# Single-residue variants of an antibody Fv against a Bacillaceae DNA binding protein

The target was a DNA binding protein from Bacillaceae. Its modelled binding site consisted largely of loops, together with strand residues and a short stretch of helix.

Target sequence: MLCQRFIKDVPSYGKNSVPIGPYREVNGFPVKVKPGAQEKHIPNTPNYKQEIANGKNKSIFYGDNKTAQELLDKFAGRGATVTKNKERVDFGEPIGNYYDTVTGQYIETNRGMVHYGKDGAHIVPEKPSE

The binder was an antibody Fv comprising heavy chain (HC) and light chain (LC) variable domains.

Starting design: VH: QVQLQESGPGLVKPSETLSLTCTVSGFSISRSEWHWVRQAPGKGLEWLGVIFKRGVTQTNTPFTSRLTISVDTSKNQFSLKLSSVTAADTAVYYCARTADSSLTHWGQGTLVTVSS VL: EIVLTQSPDFQSVTPKEKVTITCRASQSVNKNLHWYQQKPDQSPKLLIKHATELQSGIPSRFSGSGSGTDFTLTINSLEAEDAATYYCQQTFQFLFTFGQGTKLEIK

Here is the predicted structure of the unmutated complex.
Amino acid sequence: MLCQRFIKDVPSYGKNSVPIGPYREVNGFPVKVKPGAQEKHIPNTPNYKQEIANGKNKSIFYGDNKTAQELLDKFAGRGATVTKNKERVDFGEPIGNYYDTVTGQYIETNRGMVHYGKDGAHIVPEKPSE
Amino acid sequence: QVQLQESGPGLVKPSETLSLTCTVSGFSISRSEWHWVRQAPGKGLEWLGVIFKRGVTQTNTPFTSRLTISVDTSKNQFSLKLSSVTAADTAVYYCARTADSSLTHWGQGTLVTVSS
Amino acid sequence: EIVLTQSPDFQSVTPKEKVTITCRASQSVNKNLHWYQQKPDQSPKLLIKHATELQSGIPSRFSGSGSGTDFTLTINSLEAEDAATYYCQQTFQFLFTFGQGTKLEIK
Repeated sequence: MLCQRFIKDVPSYGKNSVPIGPYREVNGFPVKVKPGAQEKHIPNTPNYKQEIANGKNKSIFYGDNKTAQELLDKFAGRGATVTKNKERVDFGEPIGNYYDTVTGQYIETNRGMVHYGKDGAHIVPEKPSE
Repeated sequence: QVQLQESGPGLVKPSETLSLTCTVSGFSISRSEWHWVRQAPGKGLEWLGVIFKRGVTQTNTPFTSRLTISVDTSKNQFSLKLSSVTAADTAVYYCARTADSSLTHWGQGTLVTVSS
Repeated sequence: EIVLTQSPDFQSVTPKEKVTITCRASQSVNKNLHWYQQKPDQSPKLLIKHATELQSGIPSRFSGSGSGTDFTLTINSLEAEDAATYYCQQTFQFLFTFGQGTKLEIK
């Protein structure tokens, strides 16, 4: 039985469809999805539901942890460095609905901020360019 | 011009699955987000859920265990399945397209009656 | 969950009068509040998006105002064809919600 086949629960990857390694690195950080952090942006997951219950509005990522890993594999390190652990990436296709805290609107975007950490990375949809 | 049309059985027996299809014309289904909304006779509008690109869905809390929304890009259609229906699920069902978070285009609606 | 409460539930109105319908949200939705018109036996139709923006093709007698928790739909000089049920909807937060509706009838 695959885990993470739909937003709920997997095979040649490790548990939860996350690659086992070795991982390439960007600025010393592993290019490995951090499932719990990514799931805060995936509707109907426990982590997303907790964020909503706490009154937070979250940008919506189009896909699951496997989708995030595929995008990281292709694009991580090819964007613009913002800080030592944040990279802005244009993925060339819609990757989510950005939540604009100023207007309160959801806006479809091709861009995301990749947040890197020692335990993995995740993609947060970001305000589209003009 | 974008047009949406609901189709499916008008009568469903209790405990069975209500299944509806929305056919989209004049616009590619892969380029937008699609909603289901229902309205019980004489009552207000109730948002059921949305399907985003790549099959990501968000569903209203009372329906999370019973409702599946899916898309068939080859037929330019999206669908709703609601399992274990009761008389409380009798309603007119609408499909709708969102632009800028608002529901800009609506189907004509189809009445589904849940009755023995 | 954000609850939208409309007032009044029902109003009998005279043509050419100014009609005001309110929608109150249980918490701020900024300007992410939309208004729909539903005539008998018809689908809802978008009137106003983002609290104040008139949708293309909607008569200028319709206007919207408000931000945060208190919103108003105004019909300046009511026409007979405006007899309908009006709904507000918030899209600030999933799960999206509608108000209970306001029915306008012509006297």

All structures and binding effects described here were computed, and none was measured experimentally. Residues were numbered sequentially along each chain, without an antibody numbering scheme.

In the starting model, HC CDR2 lay against target Pro43, Ile60 and Tyr62 and formed salt bridges with target Glu93 and Glu108. The LC contacted target Asn57, Ile60 and the segment from Thr103 to Tyr106. Each variant carried one change and was compared with the current lead, initially the starting design.

## Tyrosine in place of HC Ser101

HC Ser101, in CDR3, made only glancing contact with target Tyr106. Tyrosine was predicted to diminish binding greatly and was not kept. The variant had no reliable pose, so its contacts were unknown, but the ring may have been too large for the available space.

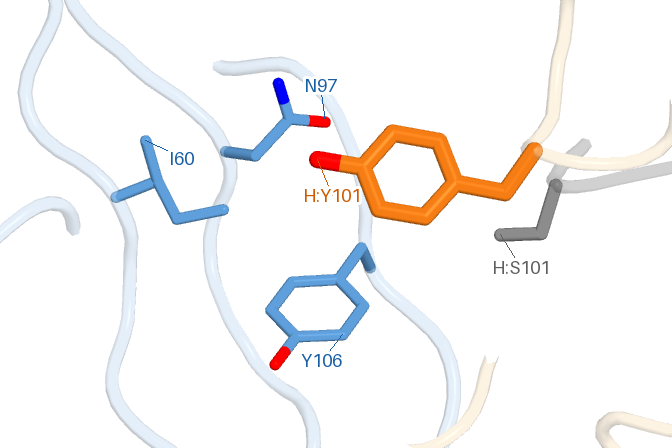
Tyrosine (orange) in place of HC Ser101 (gray), with target Ile60, Asn97 and Tyr106 in blue. Throughout, dashed lines are the polar contacts of just the one model drawn; the discussion ignores those that don't recur across predictions.

## Tyrosine in place of HC Lys53

HC Lys53, in CDR2, rested against target Tyr62 and formed a salt bridge with target Glu108. With tyrosine here, predicted binding diminished sharply, and the current lead stood. The complex could not be modelled with confidence. Loss of the positive charge facing the glutamate was a likely cause.

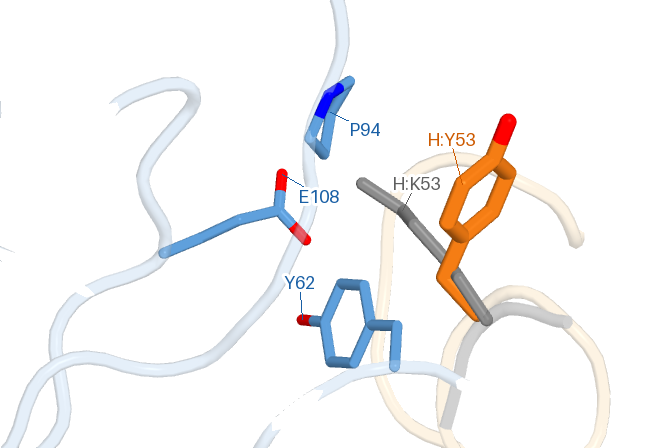
Tyrosine in place of HC Lys53, overlaid on the earlier design's pose, with target Tyr62, Pro94 and Glu108.

## Serine in place of LC His50

The ring of LC His50, in CDR2, lay against target Gln105. Serine was predicted to diminish binding by a wide margin and was set aside. No dependable pose emerged; the short side chain probably could not reach the glutamine.

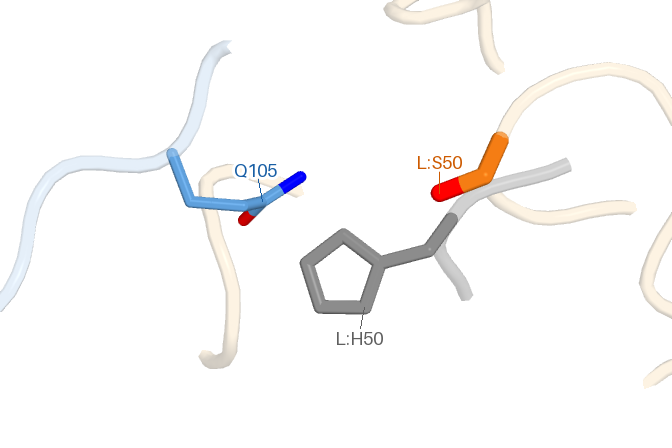
Serine in place of LC His50, beside target Gln105.

## Serine in place of HC Lys53

This change put a small polar residue where HC Lys53 had met target Tyr62 and Glu108. It was predicted to diminish binding severely, and lysine stayed. The binding geometry was uncertain. Since a large and a small neutral residue both fared poorly, the position appeared to depend on lysine's charge and reach.

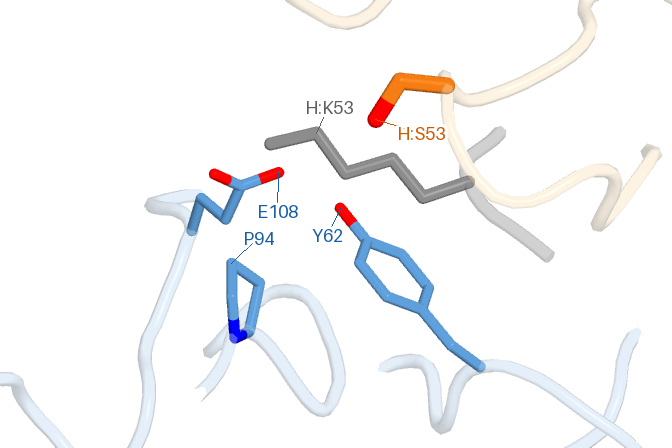
Serine in place of HC Lys53, with target Tyr62, Pro94 and Glu108.

## Tyrosine in place of HC Glu33

HC Glu33, in CDR1, hydrogen-bonded to target Tyr62 and Asn97, while lying near the like charge of target Glu108. Tyrosine was predicted to diminish binding and was not adopted. Its placement remained unresolved. Any relief of charge repulsion was perhaps outweighed by disruption of the glutamate's hydrogen bonds.

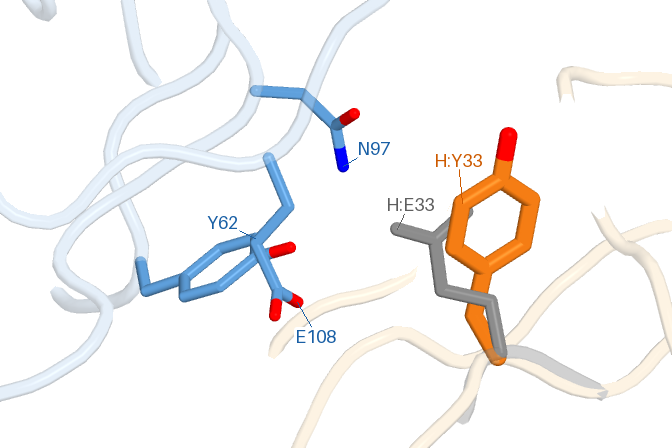
Tyrosine in place of HC Glu33, superimposed on the earlier design's pose, with target Tyr62, Asn97 and Glu108.

## Arginine in place of LC Asn32

LC Asn32, in CDR1, sat against target Gly104 and hydrogen-bonded to the backbone of target Thr103 and Gly104. Predicted binding diminished greatly with arginine, so the current lead was unchanged. No trustworthy pose was obtained. A long, charged side chain probably fitted poorly where a compact amide had approached the backbone closely.

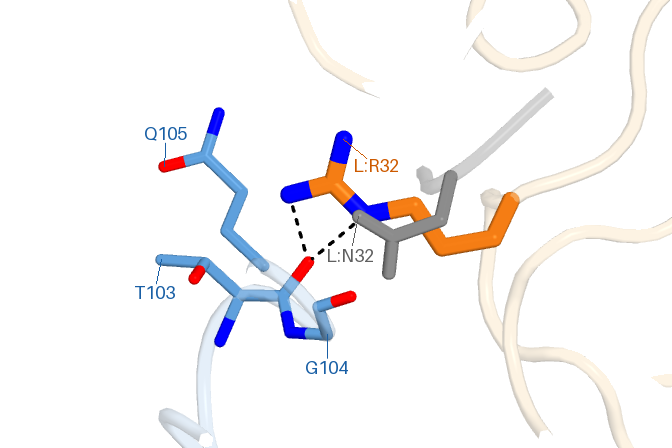
Arginine in place of LC Asn32, with target Thr103, Gly104 and Gln105.

## Aspartate in place of HC Glu33

Aspartate preserved the charge of HC Glu33 but shortened the side chain that had reached target Tyr62 and Asn97. The change was predicted to diminish binding and was dropped. Although the new contacts could not be assigned, the result suggested that length mattered and a negative charge alone was insufficient.

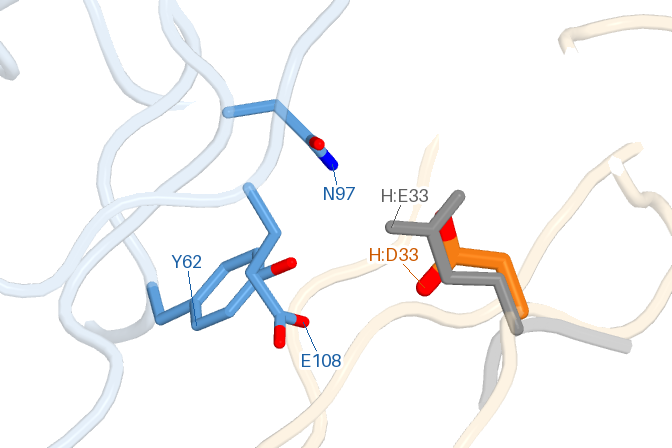
Aspartate in place of HC Glu33, with target Tyr62, Asn97 and Glu108.

## Aspartate in place of LC Asn32

Here a carboxylate of similar size replaced the LC Asn32 amide, which had bonded to the backbone of target Thr103 and Gly104. Aspartate was predicted to diminish binding strongly, and asparagine was retained. The model gave no secure pose. An aspartate side chain normally cannot donate hydrogen bonds, and this result, taken with that for arginine, pointed to a need for a compact, neutral donor.

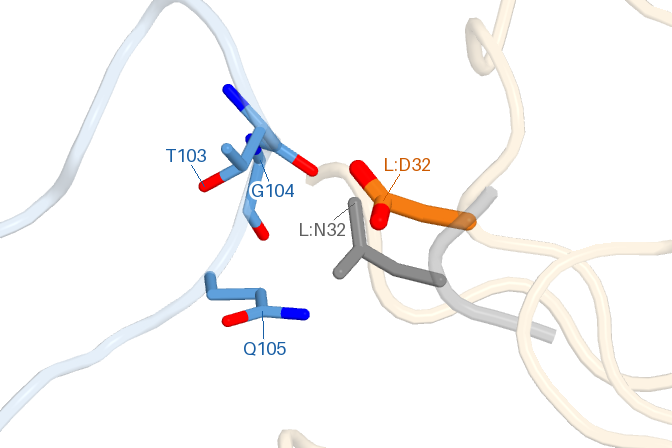
Aspartate in place of LC Asn32, with target Thr103, Gly104 and Gln105.

## Leucine in place of HC Glu33

Leucine introduced a nonpolar side chain where HC Glu33 had hydrogen-bonded to target Tyr62 and Asn97. Computed binding diminished steeply, and glutamate stayed. Again the pose was uncertain. Leucine cost more than tyrosine or aspartate, possibly because it alone offered no side-chain hydrogen bonding.

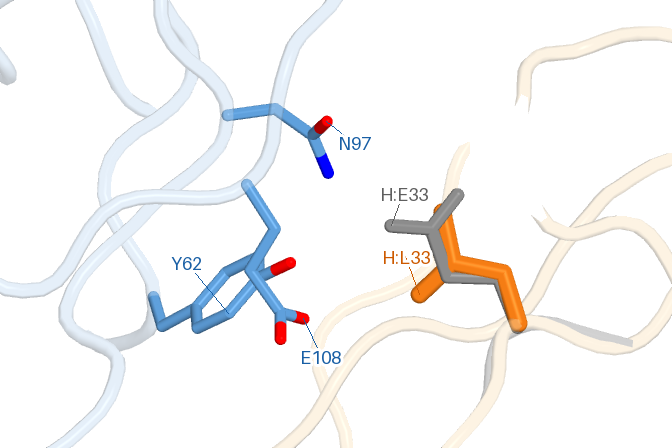
Leucine in place of HC Glu33, overlaid on the earlier design's pose, with target Tyr62, Asn97 and Glu108.

## Tyrosine in place of HC Gln58

HC Gln58, in CDR2, was nestled against target Pro43 and the helical residue Tyr48. Tyrosine was predicted to diminish binding substantially and was discarded. The Fv could not be placed reliably. A rigid ring may have crowded a space that accommodated the more flexible glutamine.

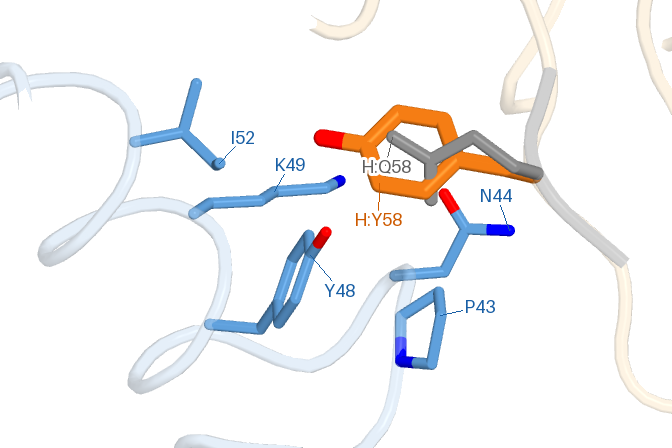
Tyrosine in place of HC Gln58, with target Pro43, Asn44, Tyr48, Lys49 and Ile52.

## Phenylalanine in place of LC Asn30

LC Asn30, in CDR1, only brushed target Val102, Thr103 and Gly104. Phenylalanine greatly diminished predicted binding, leaving the current lead in place. No well-defined complex resulted. The bulky, nonpolar ring was plausibly a poor partner for the polar backbone of this loop.

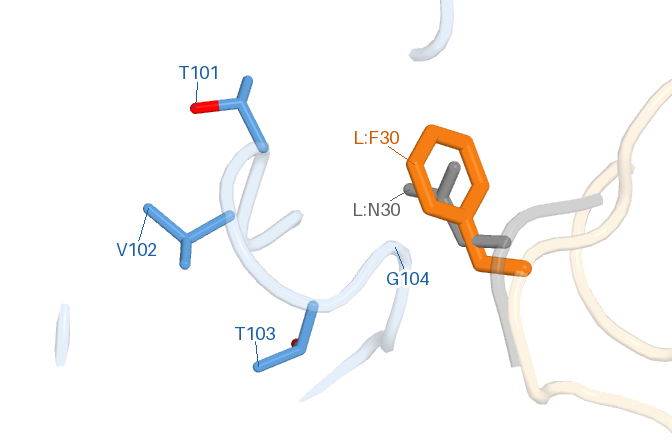
Phenylalanine in place of LC Asn30, beside target Thr101 through Gly104.

## Lysine in place of LC Asn30

Lysine brought a longer, positively charged side chain to the position where LC Asn30 grazed target Val102 through Gly104. It was predicted to boost binding, and this variant became the current lead. LC Lys30 hydrogen-bonded to the backbone of target Thr101 and Val102. Its flexible chain probably delivered a donor to carbonyl groups that asparagine could not readily reach and phenylalanine could not satisfy.

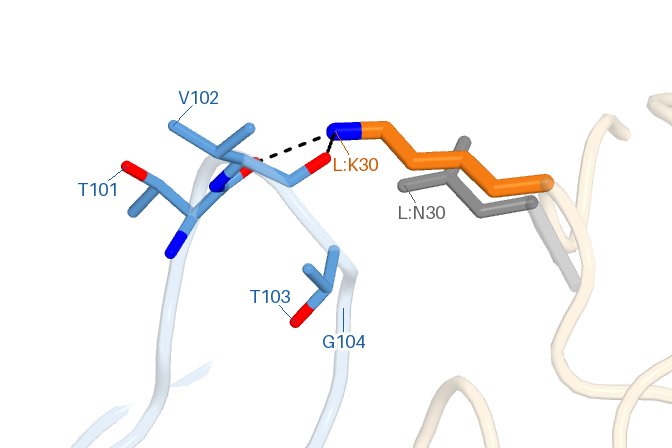
Lysine in place of LC Asn30, beside target Thr101 through Gly104.

## Tryptophan in place of LC Phe94

LC Phe94, in CDR3, made nonpolar contact with target Ile60 and Tyr106. A boost in binding was predicted for tryptophan, which joined LC Lys30 in the current lead. The larger ring touched the same residues and may have covered them more fully.

Contacts also shifted elsewhere. HC Gln58 lost a hydrogen bond to target Tyr48 and gained one to the backbone of target Asn44. The HC Thr59 backbone also bonded to that asparagine, and LC Phe92 settled against target Asn57. Part of the benefit may therefore have come from a wider adjustment of the interface.

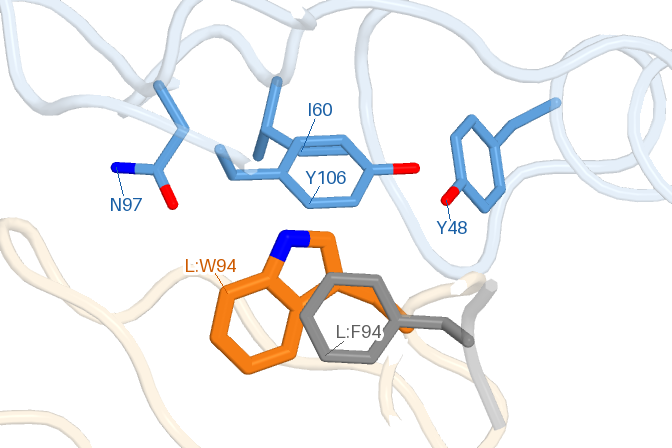
Tryptophan in place of LC Phe94, with target Tyr48, Ile60, Asn97 and Tyr106.

## Tyrosine in place of HC Val56

HC Val56, in CDR2, fitted against target Pro43, Tyr62 and Gly63. Tyrosine was predicted to diminish binding sharply and was not carried forward. Without a credible pose, the cause could only be inferred: a space suited to valine probably had little room for an aromatic ring.

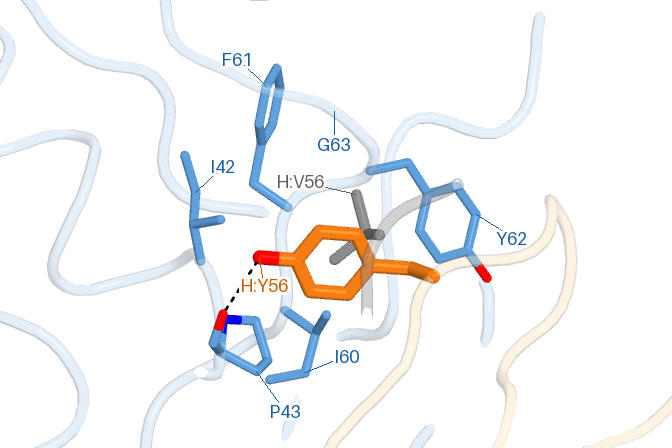
Tyrosine in place of HC Val56, with target residues including Pro43, Ile60, Tyr62 and Gly63.

## Asparagine in place of HC Ser101

In the current lead, HC Ser101 had no persistent contact with the target. Asparagine was predicted to boost binding and was kept alongside LC Lys30 and Trp94. It lay against target Gln105 and hydrogen-bonded to the backbone of target Tyr106. A modest polar extension apparently bridged a gap for which serine was too short and tyrosine too bulky.

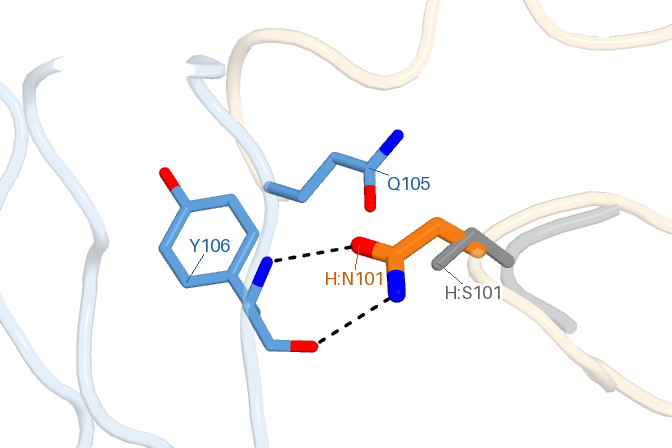
Asparagine in place of HC Ser101, with target Gln105 and Tyr106.

## Asparagine in place of HC Thr59

HC Thr59, in CDR2, hydrogen-bonded to target Asn44 through both its backbone and its side chain. Predicted binding diminished with asparagine, so threonine remained. The backbone bond survived, but the side-chain bond was lost. New hydrogen bonds from HC Glu33 to target Asn97 and from HC Arg54 to the target Tyr62 backbone did not compensate, suggesting that the threonine hydroxyl was particularly well placed.

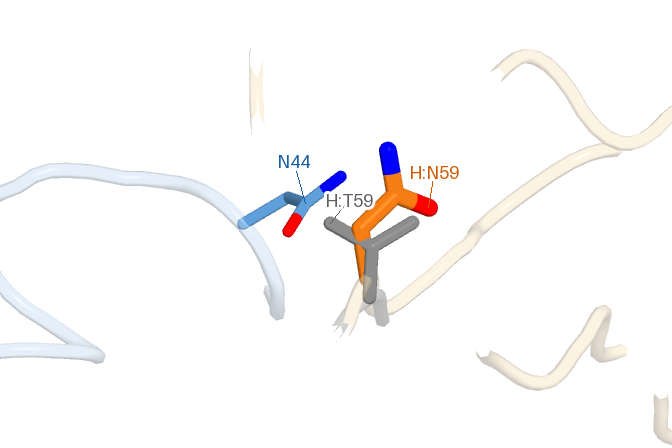
Asparagine in place of HC Thr59, beside target Asn44.

## Tyrosine in place of LC Phe92

LC Phe92, in CDR3, rested on target Asn57 and Gly104, while its backbone hydrogen-bonded to target Asn57 and Tyr106. Tyrosine was predicted to leave binding essentially unchanged, and the current lead kept phenylalanine. The variant preserved those contacts and added a hydrogen bond to target Tyr99. That bond may only have repaid the cost of removing water from the hydroxyl.

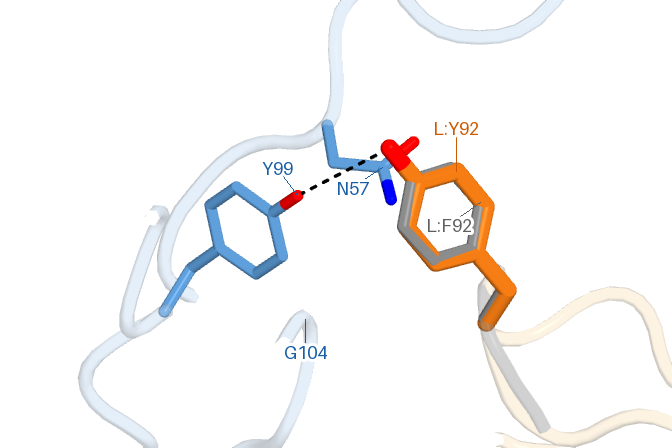
Tyrosine in place of LC Phe92, with target Asn57, Tyr99 and Gly104.

## The resulting design and its interface

The best design combined lysine in place of LC Asn30, tryptophan in place of LC Phe94 and asparagine in place of HC Ser101. Together, these changes were predicted to boost binding greatly over the starting design, and the interface was modelled with confidence.

Final design: VH: QVQLQESGPGLVKPSETLSLTCTVSGFSISRSEWHWVRQAPGKGLEWLGVIFKRGVTQTNTPFTSRLTISVDTSKNQFSLKLSSVTAADTAVYYCARTADNSLTHWGQGTLVTVSS VL: EIVLTQSPDFQSVTPKEKVTITCRASQSVKKNLHWYQQKPDQSPKLLIKHATELQSGIPSRFSGSGSGTDFTLTINSLEAEDAATYYCQQTFQWLFTFGQGTKLEIK

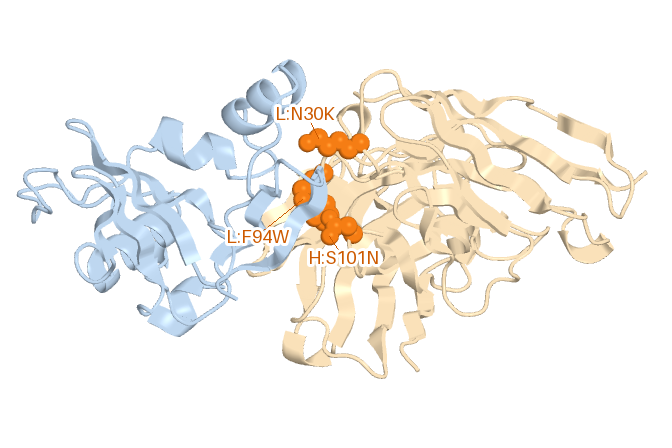
The whole final complex, with the target in pale blue, the binder in pale orange and the side chains that differ from the start as orange spheres.

On the HC side, the predictions favored a closely fitted CDR2. HC Phe52 and the compact Val56 supplied nonpolar surface against target Pro43 and Tyr62, while the long, positive HC Lys53 and Arg54 paired with target Glu108 and Glu93, respectively. The polar run of HC Thr57, Gln58 and Thr59 hydrogen-bonded to target Asn44. HC Glu33 was preferred to every replacement tried, although the final contacts did not explain why: its initial hydrogen bonds were absent, and it remained near target Glu108.

Along target Thr101 through Tyr106, the predictions favored hydrogen-bonding side chains sized to reach the backbone: a long lysine at LC position 30 and compact amides at LC position 32 and HC position 101. Rings were favored where they had a surface to cover, with LC His50 on target Gln105 and LC Trp94 on target Ile60 and Tyr106. LC position 92 accepted phenylalanine or tyrosine, and the neighboring LC Gln93 engaged target Ile52 and Asn57.

The predictions argued against neutralizing HC Lys53, charging LC Asn32, shrinking LC His50 or giving up the HC Thr59 hydroxyl. They also disfavored the aromatic replacements tried at HC positions 33, 53, 56, 58 and 101 and LC position 30. Added size helped where it enlarged an existing nonpolar contact or brought a polar group within reach of the target backbone.